Nanobody substitutions against a class I SAM-dependent methyltransferase

This site on a class I SAM-dependent methyltransferase mixes aromatic and aliphatic side chains with loops rich in charged residues. A binder has to cover the greasy surface without burying polar groups that lack a partner. The structures and outcomes here all come from computation, and none has been confirmed by experiment.

Target sequence: MQDSAKTRYDSFAEFYDSWHDRWPANAKAYCVDTLAELANDQPVLELGVGTGRIALPLSLKGLHVSGVDNSIKMLDKLRAKPGGDRISTVCANFADVPVDGPFGLIYVVLSFGYLLTQEEQLGCFINASKKLTEDGSFVIQTVIPKSSIFNGAGSIDDLFDVPSTDDAETVMLLGSKTNLERQVIDQRVIVLNETGTQVYSHKLRYVWPSELDLMARIAGLKLHARWSNWRREPFTSQSPSQISVYKHG

Starting nanobody: EVQLVESGGGLVQAGGSLRLSCAASGFRLRGANVYWYRQAPGKEREWVAAISGDGEPDYADSVKGRFTISRDNSKNTVYLQMNSLKPEDTAVYYCNVHSIDFIDMELDYWGQGTQVTVSS

This is the structural model for those sequences.
């Protein structure tokens, strides 16, 4: 019996799109509009491009979009979508930023935590900084963890804050366990139905805004703006994520 | 199908009170962060209050001590109790649900707004 990260990650790609497609996507429109504005008609790089849920709409606006993702299955799905052949992609660890610049915009939407060490996260800042234009922006959206991560031994949570699936025989659970020293949340998405059980593994490293700002400073970047959402509302102690815009200077 | 509906707005004299409601349909508010914003004529929209999924409230300085946000998960509703109202509180008030939880799923939904008018 052989368990490989490649196999688990490949089945996650199919689950990822099917889950997202069940929800009205109003947040994405604001994300795309804001990123297009920040790009200022310059080339754009998405780190963690996935199945192209942001890159494809940006490309439709006429921007030159490149993407990096370490999942060949997600990149295969991107390339199969309408317009996917217009997105230049690289299969690699996106911390290396392995695409020549310069870019007016480099961004990471909710994928920065897939860099599971502080050193990788810092490396990503350093590499991105080198590939921005003089007026370019490095933009990161990353989760602000709930206070429940401090509960110790782990938790199992019901995922039903969303509309029920069609046919209603499917139950979805989120199991999580947090390593507070390394700031890593290890999660399992557990899908139960009458045909069996599917488990999708997911790890993320959360980063506090002040830690992120220090990484930026080491890379020669400065915080230009921090928002709660893609409508540019103020970041507060209640915000579920930060959207942080960094620039040279 | 996913909707937020604000209600409880209206005309009130200065010093009076109103209670706004934000009712959700098509999903459960339990666990979600809920926000109130307002927009006065000719002004940019501004944040007013928030309540986190685990019940922690927060308020803009301009409304602290006068406004109270609360949630009733059994009614799938969040409330904004507005006391000691001033003409400066006149605005359209909007409810927003914004949460990011598992596998980086972002929920960000807005209501249509409810008008609050405070006369002197």
């Amino acid at each position: 019996m052989q368990d490989s990260a490649k196999t688990r990650y490949d089945s996650f790609a199919e689950f990822y799109d099917s889950w997202h497609d069940r929800w009205p996507a109003n947040a994405k429109a604001y994300c795309v509009d804001t990123l297009a504005e920040l790009a200022n008609d310059q080339p754009v790089l998405e780190l963690g491009v996935g199945t192209g849920r942001i890159a494809l709409p940006l490309s439709l606006k006429g921007l030159h979009v490149s993407g990096v993702d370490n999942s060949i299955k997600m990149l295969d799905k991107l390339r199969a979508k309408p317009g996917g052949d217009r997105i230049s992609t690289v299969c690699a660890n996106f911390a290396d930023v392995p695409v020549d610049g310069p870019f007016g915009l480099i961004y990471v939407v909710l994928s920065f935590g897939y860099l599971l060490t502080q050193e990788e996260q810092l490396g990503c800042f350093i590499n991105a900084s080198k590939k921005l234009t003089e007026d370019g922006s490095f933009v990161i959206q990353t989760v602000i963890p709930k206070s429940s991560i401090f509960n110790g031994a782990g938790s199992i949570d019901d995922l039903f804050d969303v509309p029920s699936t069609d046919d209603a025989e499917t139950v979805m659970l989120l199991g999580s366990k947090t390593n507070l020293e390394r700031q890593v949340i290890d999660q399992r998405v557990i899908v139960l139905n009458e045909t069996g059980t599917q488990v999708y593994s997911h790890k993320l490293r959360y980063v506090w805004p002040s830690e992120l700002d220090l990484m930026a400073r080491i890379a020669g970047l400065k915080l230009h703006a921090r928002w709660s959402n893609w409508r540019r509302e103020p970041f507060t102690s209640q915000s579920p994520s930060q959207i942080s815009v960094y620039k040279h200077g | 199908e996913v909707q937020l509906v604000e209600s409880g707005g209206g005309l009130v004299q200065a010093g009076g009170s109103l209670r706004l409601s934000c009712a959700a349909s098509g999903f459960r508010l339990r666990g979600a962060n809920v926000y109130w914003y307002r927009q006065a004529p000719g002004k940019e929209r501004e944040w007013v209050a928030a309540i986190s999924g685990d019940g922690e409230p927060d308020y803009a300085d301009s409304v602290k001590g006068r406004f109270t946000i609360s949630r009733d998960n059994s009614k799938n509703t969040v409330y904004l109790q507005m006391n000691s109202l001033k003409p400066e509180d006149t605005a359209v008030y909007y409810c927003n649900v914004h949460s990011i939880d598992f596998i980086d799923m972002e929920l960000d939904y807005w209501g249509q707004g409810t008008q609050v008018t405070v006369s002197s």

Residues are numbered sequentially along each chain, not by an antibody scheme. At the start, the binder's CDR3 loop makes most of the contacts, reaching from the target's helical Phe15, Trp19 and His20 to strand residues such as Val143 and Val189. Each design makes one substitution in the binder and is compared with the working design, the best so far.

The predicted binding outcome for serine 99 to valine, set against the starting sequence, is a loss. Ser99 in CDR3 only grazes target Pro240, while valine rests against target Phe160. Elsewhere, binder Tyr109 leaves target Trp23 and Pro24, and binder Arg45 loses its salt bridge to target Glu233. The branched side chain may shift the loop at a cost greater than the new contact repays.

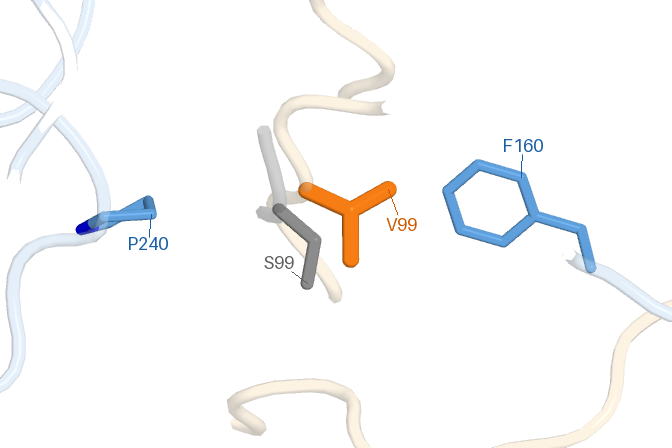
Serine 99 to valine near target Phe160 and Pro240, with the old side chain in gray, the new one in orange and target residues in blue. Dashes in these pictures mark polar contacts in a single prediction; the description keeps to bonds found in a majority of the models.

In this model, arginine 30 to glutamate appears to leave the binder worse at binding the target. Arg30 in CDR1 lies at the fringe of target Asp158, Phe160 and Asp161, and glutamate finds no lasting contact. A negative charge is probably a poor match for this acidic loop.

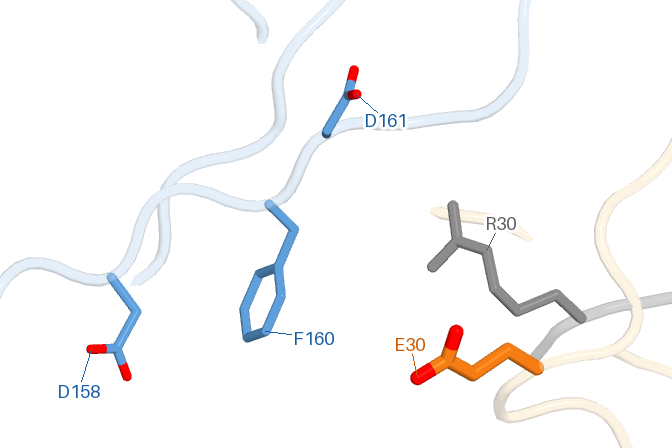
Arginine 30 to glutamate, with target Asp158, Phe160 and Asp161.

Isoleucine 103 to phenylalanine improves predicted binding. Ile103 in CDR3 sits against target Phe12, Phe15 and Trp19. Phenylalanine gives up Phe12, keeps the other aromatic partners and reaches target Leu159, Met172 and Val189, while its backbone hydrogen-bonds to target His20. The larger ring seems to fill this hydrophobic pocket more completely. Binder Arg30 also settles against the target, forming a salt bridge with Asp157 and touching Phe160. This becomes the working design.

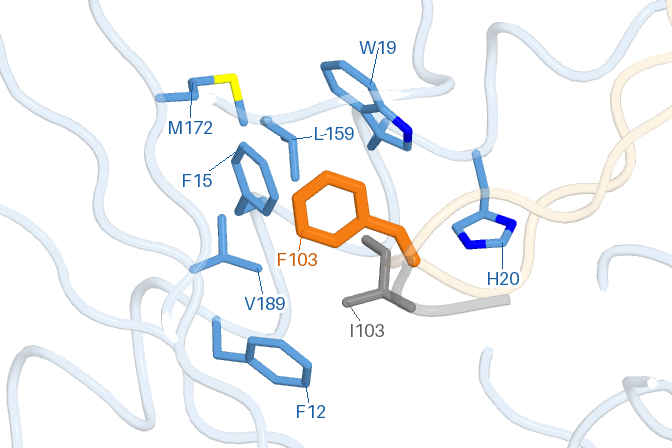
Isoleucine 103 to phenylalanine among target Phe12, Phe15, Trp19, His20, Leu159, Met172 and Val189.

Where methionine 105 to valine is made, the binder's computed affinity slips. Met105 in CDR3 lies along target Trp19, His20, Arg22 and Trp23. Valine keeps the ring contacts but misses Arg22, and binder Arg30 parts from target Asp157 and Phe160. A short, branched side chain seems less able to follow this surface than flexible methionine.

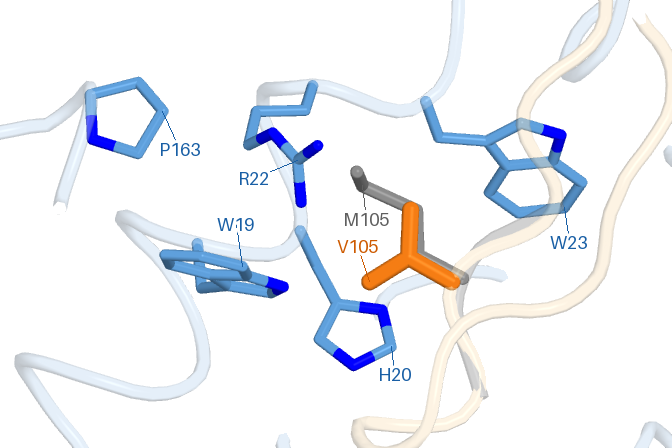
Methionine 105 to valine beside target Trp19, His20, Arg22 and Trp23.

Carrying aspartate 101 to serine, the binder is predicted to bind worse than the working design. Asp101 in CDR3 hydrogen-bonds to target Trp19 and touches target Val162. Serine trades both for a hydrogen bond to target Asp161. The bond to Trp19 may be the more useful, since it ties the loop to a residue that binder Phe103 and Met105 also touch.

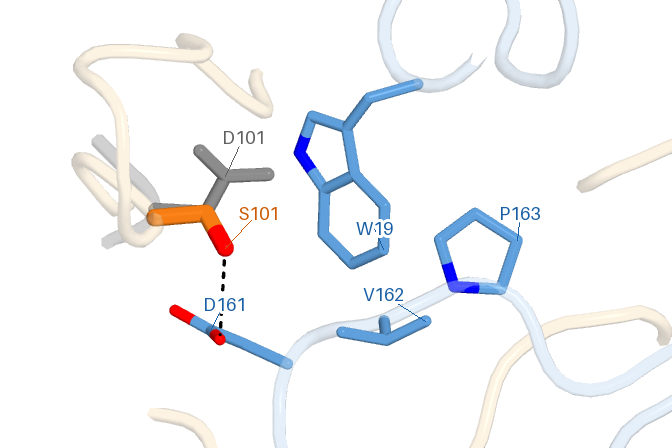
Aspartate 101 to serine, with target Trp19, Asp161 and Val162.

For glutamate 106 to leucine, the modelled outcome is a large loss. Glu106 in CDR3 hydrogen-bonds to target Gln141, which a leucine side chain cannot do. The model cannot place this variant on the target with confidence, so there are no new contacts to read, and the need for a polar partner here remains an inference.

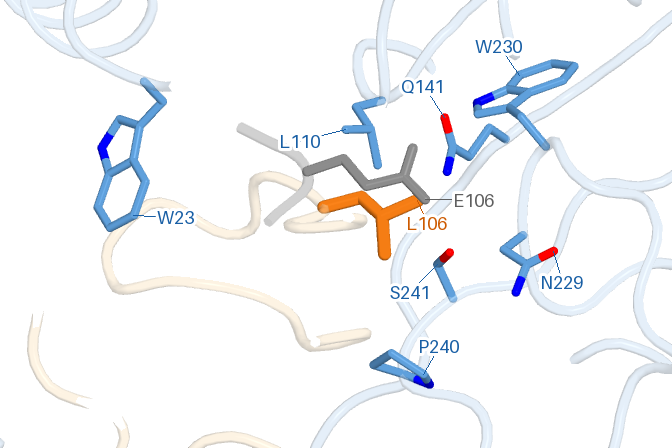
Glutamate 106 to leucine in the region of target Trp23, Leu110, Gln141 and Asn229.

Tyrosine 35 to glutamine appears, in the model, to leave the binder far worse at binding. Tyr35 in CDR1 hydrogen-bonds to the backbone of target Gln238, which glutamine only brushes. Binder Arg30 also loses target Asp157 and Phe160. The ring's reach and bulk may help set the nanobody's angle against the target.

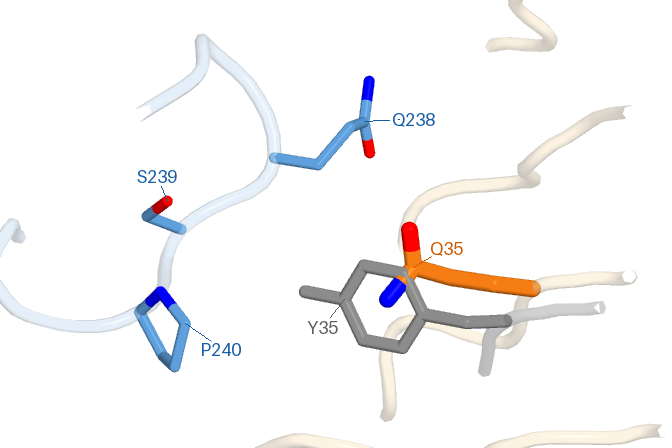
Tyrosine 35 to glutamine near target Gln238, Ser239 and Pro240.

Arginine 30 to histidine weakens predicted binding. In the working design, Arg30 forms salt bridges with target Asp157 and Asp158 and leans on target Phe160. Histidine, shorter and mostly neutral, holds none of these. Together with the glutamate result, this suggests that the acidic loop prefers a long, positively charged side chain.

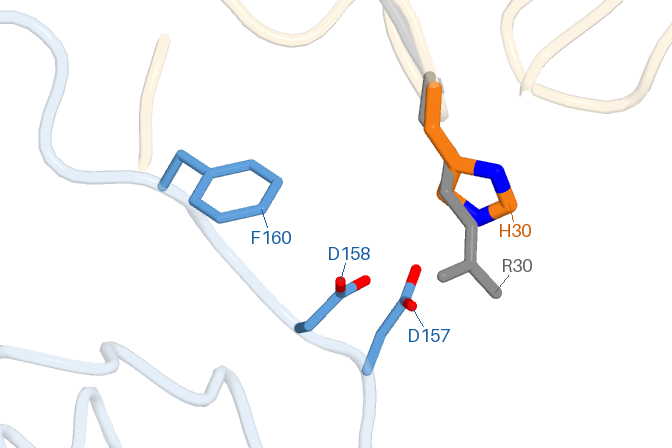
Arginine 30 to histidine, with target Asp157, Asp158 and Phe160.

With tyrosine 109 to arginine, computed affinity falls sharply. Tyr109 in CDR3 rests on target Pro24. Arginine keeps that contact and adds target Trp23, but binder Ile100 loses target Pro240 and binder Arg30 loses target Asp157 and Phe160. Aromatic rings stack well on proline, which may matter here, though the local contacts do not account for so large a drop.

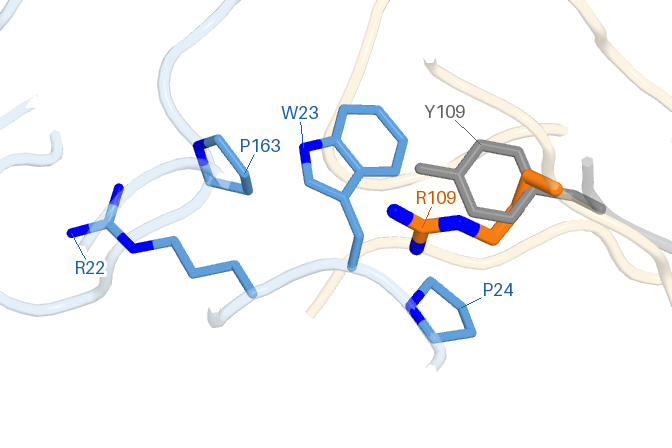
Tyrosine 109 to arginine beside target Trp23 and Pro24.

Carrying glycine 26 to serine, the binder is expected to bind less well than the working design. Gly26 in CDR1 makes a backbone-to-backbone hydrogen bond with target Ser164, and serine has no stable contact. Glycine may allow a close approach or a backbone angle that a side chain hinders.

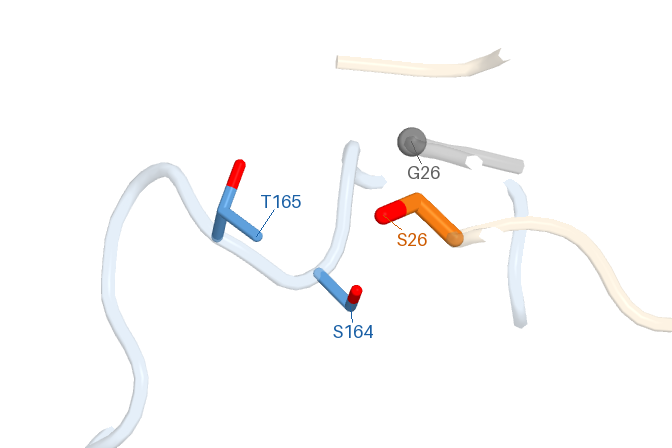
Glycine 26 to serine near target Ser164 and Thr165.

The predicted outcome for histidine 98 to tyrosine is a large gain. His98, at the base of CDR3, lies against target Asn229 and Pro240, and tyrosine keeps the same partners. Binder Phe102 gains target Gln187, while binder Tyr35 loses its hydrogen bond to target Gln238, so that bond is evidently dispensable here. The larger ring may cover the proline better, but the contacts alone do not explain the size of the gain. The substitution joins Phe103 in the working design.

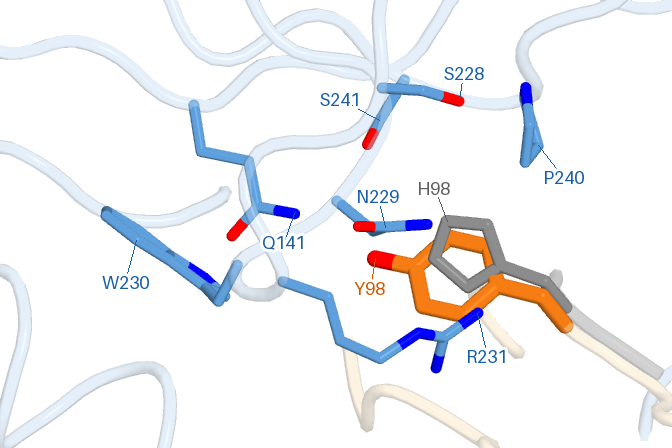
Histidine 98 to tyrosine, with target Asn229, Trp230, Arg231 and Pro240.

In the model, aspartate 101 to tryptophan leaves the binder much worse at binding. Tryptophan keeps the contact with target Val162 but, like serine, loses the hydrogen bond to target Trp19. Binder Phe103 also moves from target Phe15 and Trp19 toward target Ile185 and Gln187. The bulky ring probably displaces the loop from its aromatic seat.

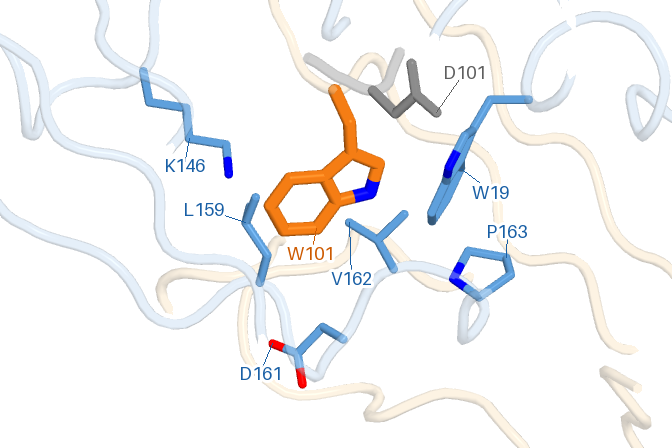
Aspartate 101 to tryptophan among target Trp19, Leu159, Asp161 and Val162.

Methionine 105 to tryptophan greatly weakens predicted binding. Methionine here touches target Trp19, His20, Arg22, Trp23 and Pro163. Tryptophan keeps only His20, to which it hydrogen-bonds, and turns toward target Tyr16 and Arg53. Binder Phe103 loses its backbone bond to His20. As with valine, a less flexible side chain seems unable to reproduce methionine's fit.

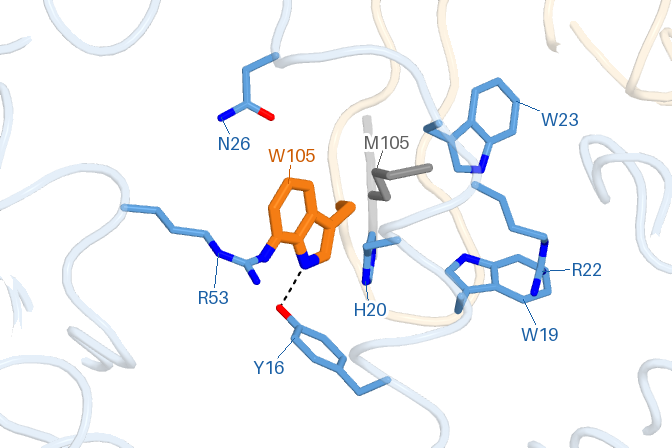
Methionine 105 to tryptophan, with target Tyr16, Trp19, His20, Trp23 and Arg53.

Where aspartate 108 to glutamate is made, modelled affinity drops steeply. Asp108 in CDR3 forms a salt bridge with target Arg231, and so does glutamate. However, binder Asp101 loses target Val162 and binder Tyr109 loses target Pro24. The extra methylene may preserve the bridge only by moving the loop.

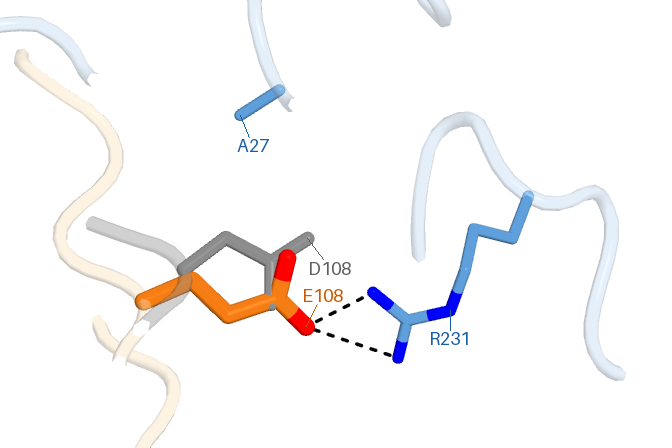
Aspartate 108 to glutamate near target Ala27 and Arg231.

Carrying aspartate 108 to glutamine, the binder is predicted to bind far worse than the working design. Glutamine has glutamate's length without the charge needed for a salt bridge to target Arg231, and the model finds no reliable placement for the complex. Both results point to a short side chain here, probably an acidic one.

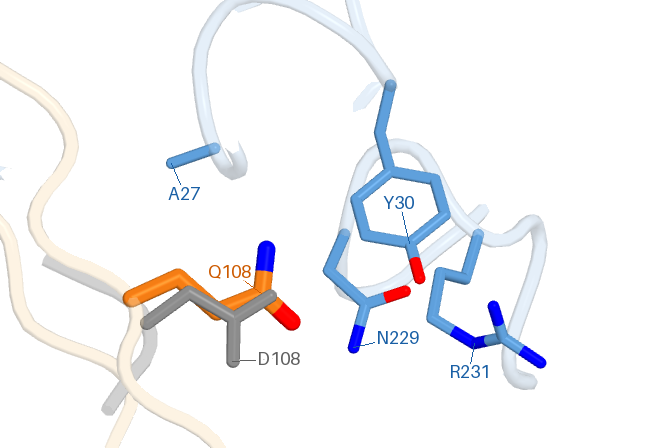
Aspartate 108 to glutamine, with target Ala27, Tyr30, Asn229 and Arg231.

The best design overall carries isoleucine 103 to phenylalanine and histidine 98 to tyrosine. It is predicted to bind far better than the start, and its interface is modelled with confidence.

Final nanobody: EVQLVESGGGLVQAGGSLRLSCAASGFRLRGANVYWYRQAPGKEREWVAAISGDGEPDYADSVKGRFTISRDNSKNTVYLQMNSLKPEDTAVYYCNVYSIDFFDMELDYWGQGTQVTVSS

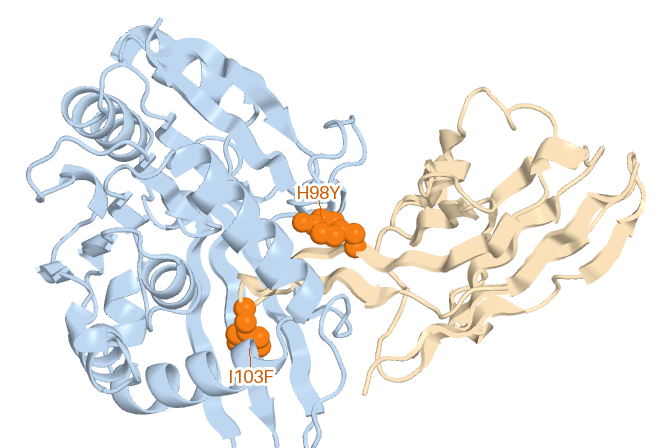
The final complex, with the target in pale blue, the binder in pale orange and the side chains that differ from the start as orange spheres.

The predictions favor an interface carried by CDR3, with aromatic rings at binder position 103, against target Phe15, Trp19 and Val189, and at position 98, against target Asn229 and Pro240. Between them, binder Ile100 and Phe102 cover hydrophobic strand residues, though neither was varied. Position 105 does best with flexible methionine along target Trp19 to Trp23, and position 109 with tyrosine on target Pro24.

Among the polar positions, the predictions favor binder Asp101 for target Trp19, Asp108 for target Arg231, and Glu106, which hydrogen-bonds to target Trp23 in the final model. In CDR1 they favor Arg30 facing the acidic loop around target Asp158, Gly26 beside target Ser164, and tyrosine over glutamine at position 35. They disfavor tryptophan at 101 or 105, valine at 99 or 105, leucine at 106, loss of the positive charge at 30, and a longer side chain at 108, even one that keeps the salt bridge.